# Fitting a minibinder to an acidic, aromatic site on an NlpE OB domain

Glutamates and aromatic rings lie close together at this site, and they make conflicting demands. Covering a ring releases water favorably, whereas covering a carboxylate strips away water that polar partners have to replace. The target is an NlpE C-terminal OB domain-containing protein from unclassified Agarivorans, and the binder is a three-helix protein of 66 residues.

Target sequence: MPYRYYSLLCTLISISSLVSCAPQTSPIKGSFVFGHEAREFIPCGGEALWWQAEPLVTAELLEYYRANIAKPYQAIYVTVQGERLAAQVDGFASEYPAVFEINRVIDWQLTVPSNCQSPQY

Starting binder: NDEEEIERQLDELYKILKKYWKKNGLDVEEAPYLFEHLKRRAERKKTPKDKKKFLSNIIRRFRAKL

All structures and binding effects here are computed, and none has been tested by experiment.

Binder helix 1 meets the target's loop residues His36 and Glu37. Helix 2 runs from target Pro72 and Tyr73 to Glu40 and Tyr96, while helix 3 lies against target Phe92 and Glu95. Each mutant carries one substitution and is compared with the parent, meaning the best design up to that point.

## Helices 2 and 3 around target Tyr96 and Glu95

Modeling places Arg41Gln above the parent. In helix 2, both arginine and glutamine lie against target Tyr96 and hydrogen-bond to it, so the differences appear nearby. Binder His37 gains contact with target Ala38, binder Lys45 gains a hydrogen bond to the backbone of target Glu95, and binder Lys46 leaves target Tyr121. The shorter, neutral amide may let this stretch settle more comfortably while preserving the polar bond. This mutant becomes the parent.

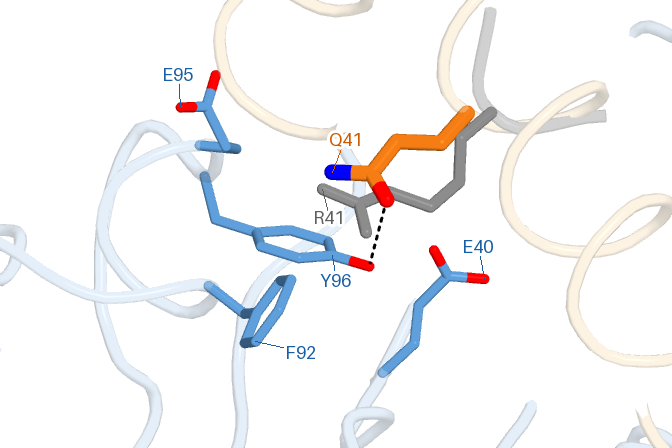
Arg41Gln beside target Glu40, Phe92, Glu95 and Tyr96, with the old side chain gray, the new one orange and target residues blue. The close-ups each come from a single predicted structure, whose polar contacts are dashed; a bond that most other predictions lack is treated as absent in the text.

After Ile58Met, the binder is predicted to hold the target about as tightly as the parent does. The helix 3 isoleucine touches target Phe92, and the longer, more flexible methionine reaches Glu95 as well. Either seems to provide adequate nonpolar cover for the ring, and Ile58 stays.

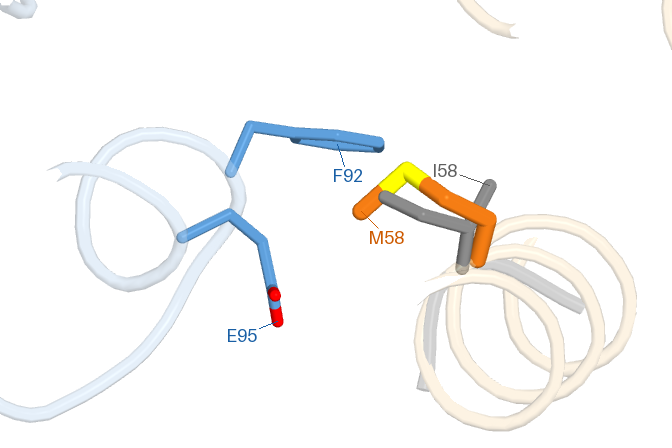
Ile58Met with target Phe92 and Glu95.

Lys39Arg is a neutral change for computed binding. Neither side chain makes a lasting contact with the target from this helix 2 position, and the charge is conserved. Binder His37 loses its contact with target Ala38, at no evident cost. The parent is unchanged.

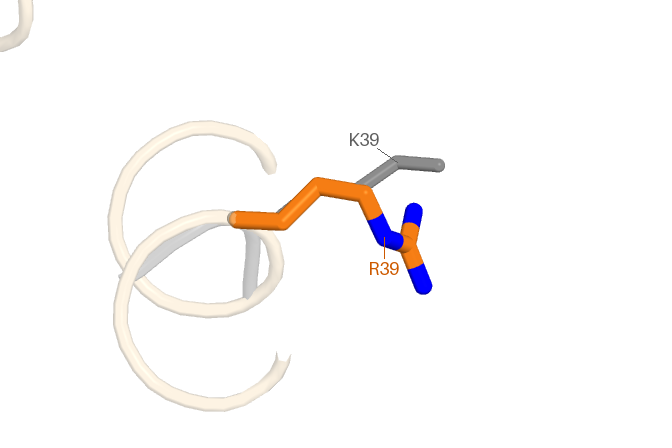
Lys39Arg, with no target residue near enough to be drawn.

Compared with the parent, Arg61Glu produces roughly equivalent predicted binding. From helix 3, the arginine lies against target Gly91, Phe92 and Glu95, hydrogen-bonds to Ser94 and forms a salt bridge with Glu95. Glutamate keeps only the contacts with Gly91 and Phe92. Tolerance of a charge reversal suggests that the polar bonds bring little net benefit, perhaps because water competes well for them. Arg61 is retained.

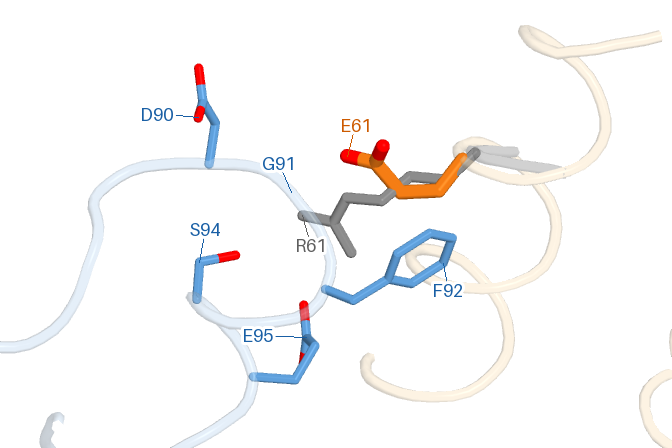
Arg61Glu among target Asp90, Gly91, Phe92, Ser94 and Glu95.

Take Asn57Arg, which leaves modeled binding essentially unchanged. The helix 3 asparagine touches and hydrogen-bonds to target Glu95, and arginine makes a salt bridge to it instead. Meanwhile binder Lys45 loses its bond to that residue's backbone. The gain and loss may cancel, and the parent keeps Asn57.

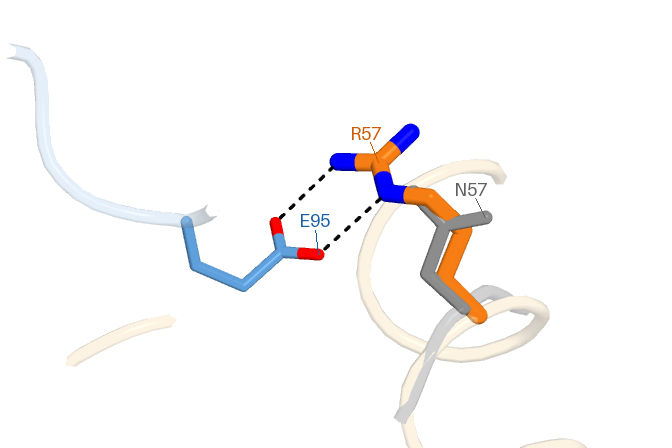
Asn57Arg next to target Glu95.

The Phe54Val mutant is expected to bind about as well as the parent. Valine still reaches target Glu95 from helix 3, so a large ring appears unnecessary. Elsewhere, binder Arg44 gains contact with target Ala48, binder Ile58 leaves target Phe92, and binder Gln41 loses its hydrogen bond to target Tyr96. With no net gain, Phe54 remains.

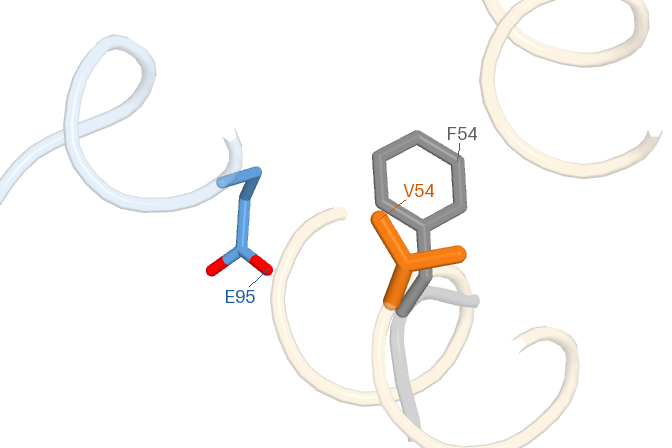
Phe54Val next to target Glu95.

## The end of helix 2, near target Glu40 and Tyr96

The prediction for Arg44Pro falls far below the parent. The arginine forms a salt bridge with target Glu40, which proline gives up for a contact with target Tyr121. Also lost are the contact of binder His37 with target Ala38 and the bond from binder Lys45 to the target Glu95 backbone. Proline lacks an amide hydrogen and could distort the helix end, so this mutant alone cannot separate the effects of charge and backbone. It is discarded.

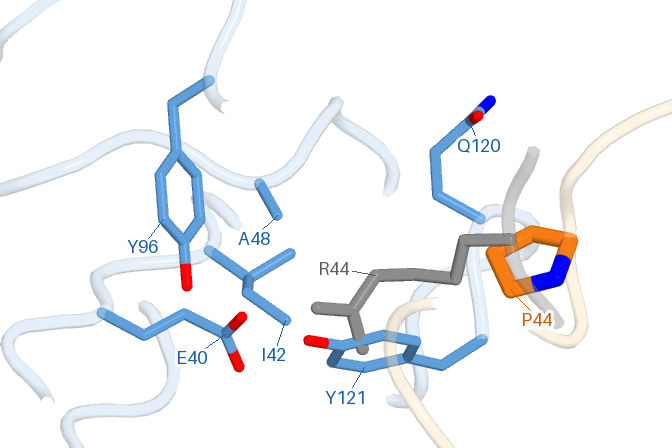
Arg44Pro with target Glu40, Ile42, Ala48, Tyr96, Gln120 and Tyr121.

With Arg44Leu, the modeled binder holds the target far more loosely than the parent does. Leucine only grazes target Ser118 and Gln120, the salt bridge to Glu40 disappears, and binder His37 again leaves target Ala38. Since leucine is comfortable in a helix, backbone distortion is an unlikely explanation for both results. The missing partner for Glu40 is the more plausible common cause, and Arg44 stays.

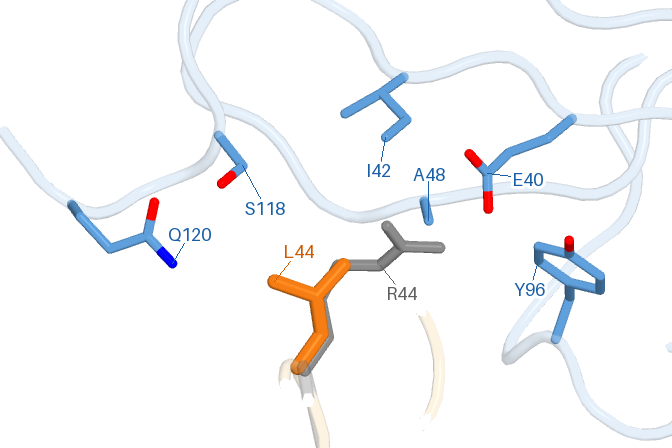
Arg44Leu with target Glu40, Ile42, Ala48, Tyr96, Ser118 and Gln120.

Gln41Leu is a large setback for predicted binding. Leucine still lies against target Tyr96 but cannot hydrogen-bond to it, and binder Asn57 loses its close packing with target Glu95. Arginine and glutamine both offer a polar tip here, so I suspect that leucine covers polar groups without satisfying them. The lost bond is probably only part of the story, because Phe54Val sheds it with no apparent penalty. Gln41 is kept.

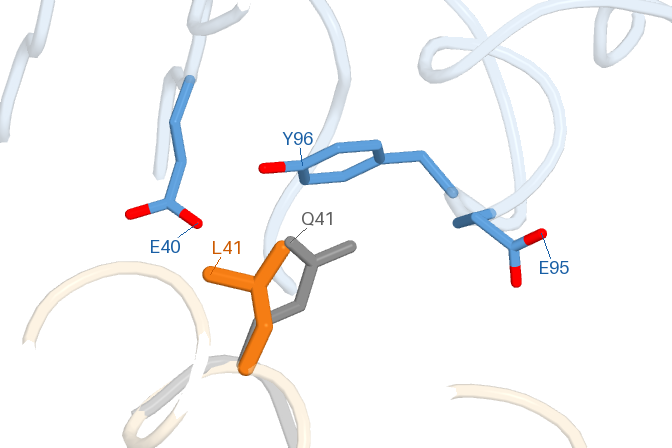
Gln41Leu beside target Glu40, Glu95 and Tyr96.

Set against the parent, Glu43Thr gives much the same computed binding. The helix 2 glutamate only brushes target Tyr121, while threonine makes firmer contact. That tyrosine ends the target chain and may be too mobile to offer much purchase. The substitution is not carried forward.

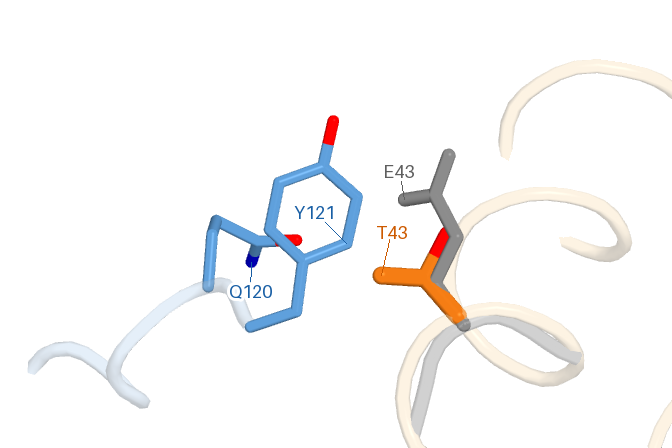
Glu43Thr near target Gln120 and Tyr121.

## Around the target's His36, Glu37, Tyr73 and Phe92

Consider Trp21Phe, which helps binding in the model. The helix 1 tryptophan rests against target His36, whereas phenylalanine only skims His36 and Tyr73. Binder Tyr20 loses its hydrogen bond and contact with His36, binder Tyr33 leaves target Tyr73, and binder Lys65 gains contact with target Glu37. These changes, mostly losses, do not readily explain the gain, although a smaller ring might ease the fit among the helices. This mutant, which also carries Gln41, is the new parent.

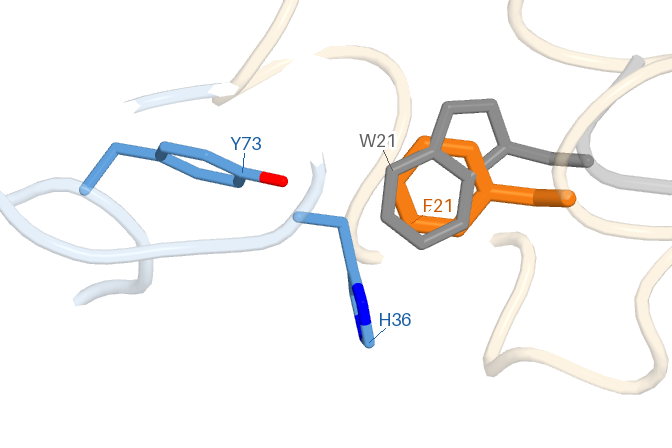
Trp21Phe near target His36 and Tyr73.

The Phe62His mutant is expected to bind less tightly than the parent. In helix 3, phenylalanine lies against target Glu37 and Phe92. Histidine keeps the Phe92 contact and hydrogen-bonds to Glu37, while binder Tyr20 and Tyr33 recover the interactions they have just lost. However, binder Arg61 loses a hydrogen bond to the target Gly91 backbone, and binder Lys65 loses its packing against Glu37. The polar imidazole is probably a poorer neighbor for Phe92 and costlier to remove from water. Phe62 stays.

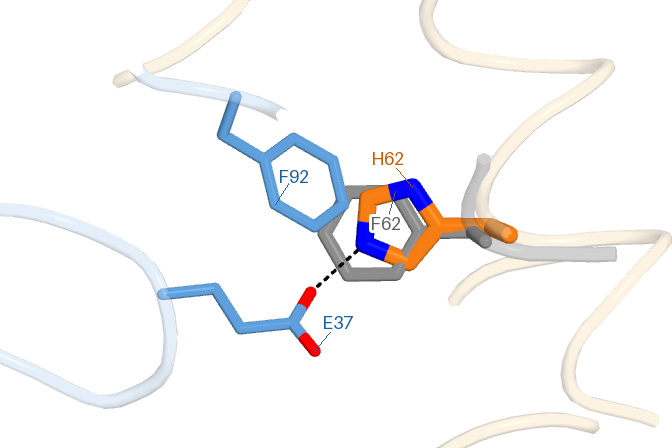
Phe62His with target Glu37 and Phe92.

Arg61Lys comes out level with the parent in the calculation. Lysine preserves the hydrogen bonds to target Ser94 and the Gly91 backbone, the salt bridge to Glu95, and the contacts with Gly91 and Phe92. Only the packing against Glu95 goes. The amine seems to stand in well for the guanidinium, and the parent is unchanged.

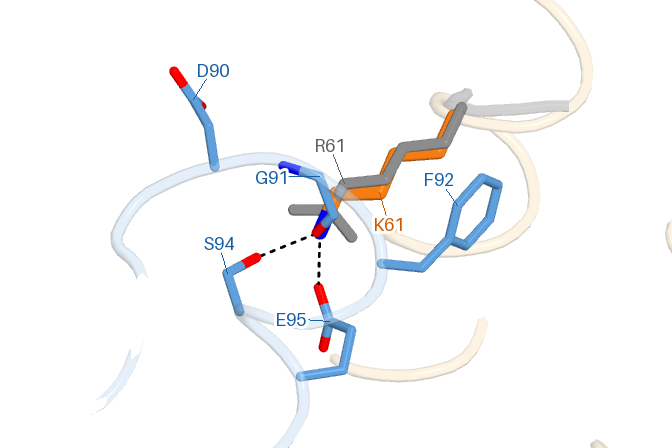
Arg61Lys among target Asp90, Gly91, Phe92, Ser94 and Glu95.

After Tyr20Ser, the predicted grip on the target is about the same as the parent's. The helix 1 tyrosine touches and hydrogen-bonds to target Glu37, while serine has no persistent contact. Binder Phe21 now settles against target His36 and binder Tyr33 against target Tyr73, though binder His37 leaves target Ala38. The new ring contacts may compensate for the missing tyrosine. Tyr20 is retained.

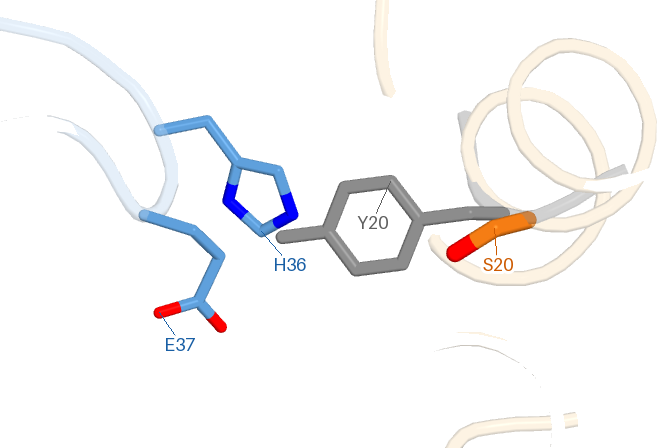
Tyr20Ser near target His36 and Glu37.

Arg61Gln is a neutral substitution for modeled binding. Glutamine lies against target Gly91 and Phe92 and hydrogen-bonds to their backbone, but gives up the interactions with Ser94 and Glu95. Binder Lys65 also loses a salt bridge to target Glu37. Every side chain tried at position 61 touches Gly91 and Phe92, so that shared contact may matter more than charge. Arg61 again remains.

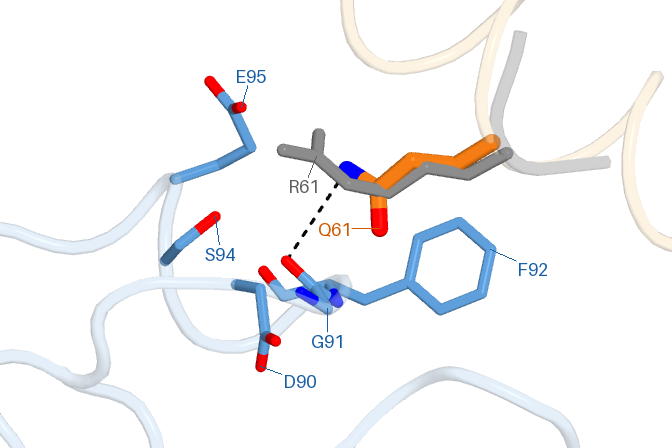
Arg61Gln among target Asp90, Gly91, Phe92, Ser94 and Glu95.

Relative to the parent, Leu34Asp produces far looser predicted binding. The helix 2 leucine rests on target Tyr73. Aspartate keeps that contact and adds hydrogen bonds to target His36 and Tyr73, while binder His37 trades target Val33 for Tyr73. The new bonds probably cannot repay the cost of dehydrating a carboxylate, and aspartate is also a poor helix former. Leu34 stays.

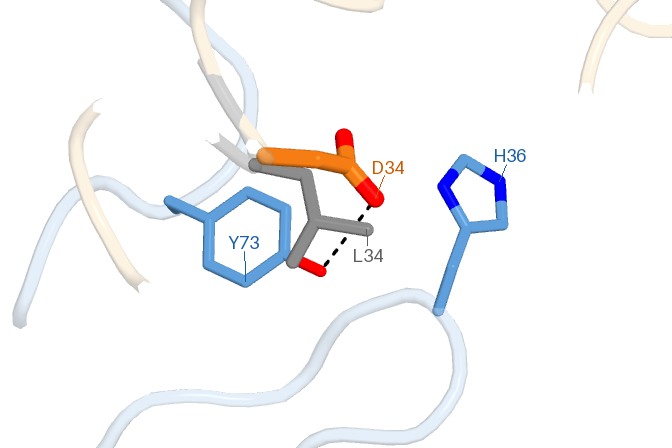
Leu34Asp with target His36 and Tyr73.

## The assembled interface

The best design overall is Trp21Phe + Arg41Gln. It is predicted to bind far better than the starting binder, and its interface is modeled with confidence.

Final binder: NDEEEIERQLDELYKILKKYFKKNGLDVEEAPYLFEHLKRQAERKKTPKDKKKFLSNIIRRFRAKL

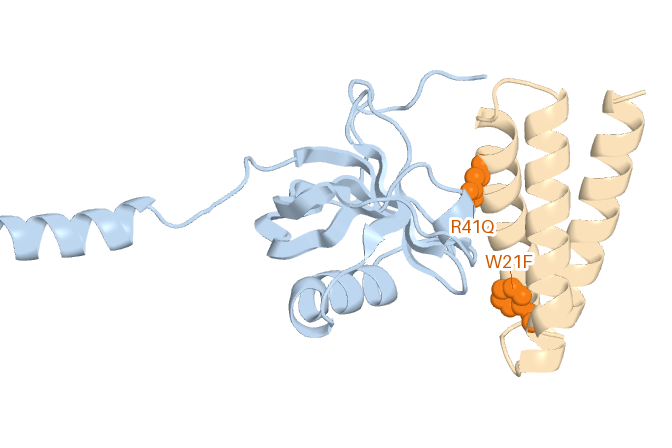
The whole final complex, with the target pale blue, the binder pale orange and side chains that differ from the start as orange spheres.

## What this target wants from a binder

The predictions favor a helix 2 that matches each local patch: nonpolar Leu34 against target Tyr73, neutral but polar Gln41 at target Tyr96, and positively charged Arg44 opposite target Glu40. In helix 3, they favor the nonpolar ring of Phe62 against target Phe92. At binder position 21, near target His36, phenylalanine is preferred to tryptophan for reasons that remain unclear.

Binder positions 20, 39, 43, 54, 57, 58 and 61 tolerate the individual substitutions tried, and a new salt bridge to target Glu95 brings no computed advantage. The models argue against removing the charge at 44, placing leucine at 41, or trading the nonpolar side chains at 34 and 62 for polar ones, even when the replacement makes new hydrogen bonds.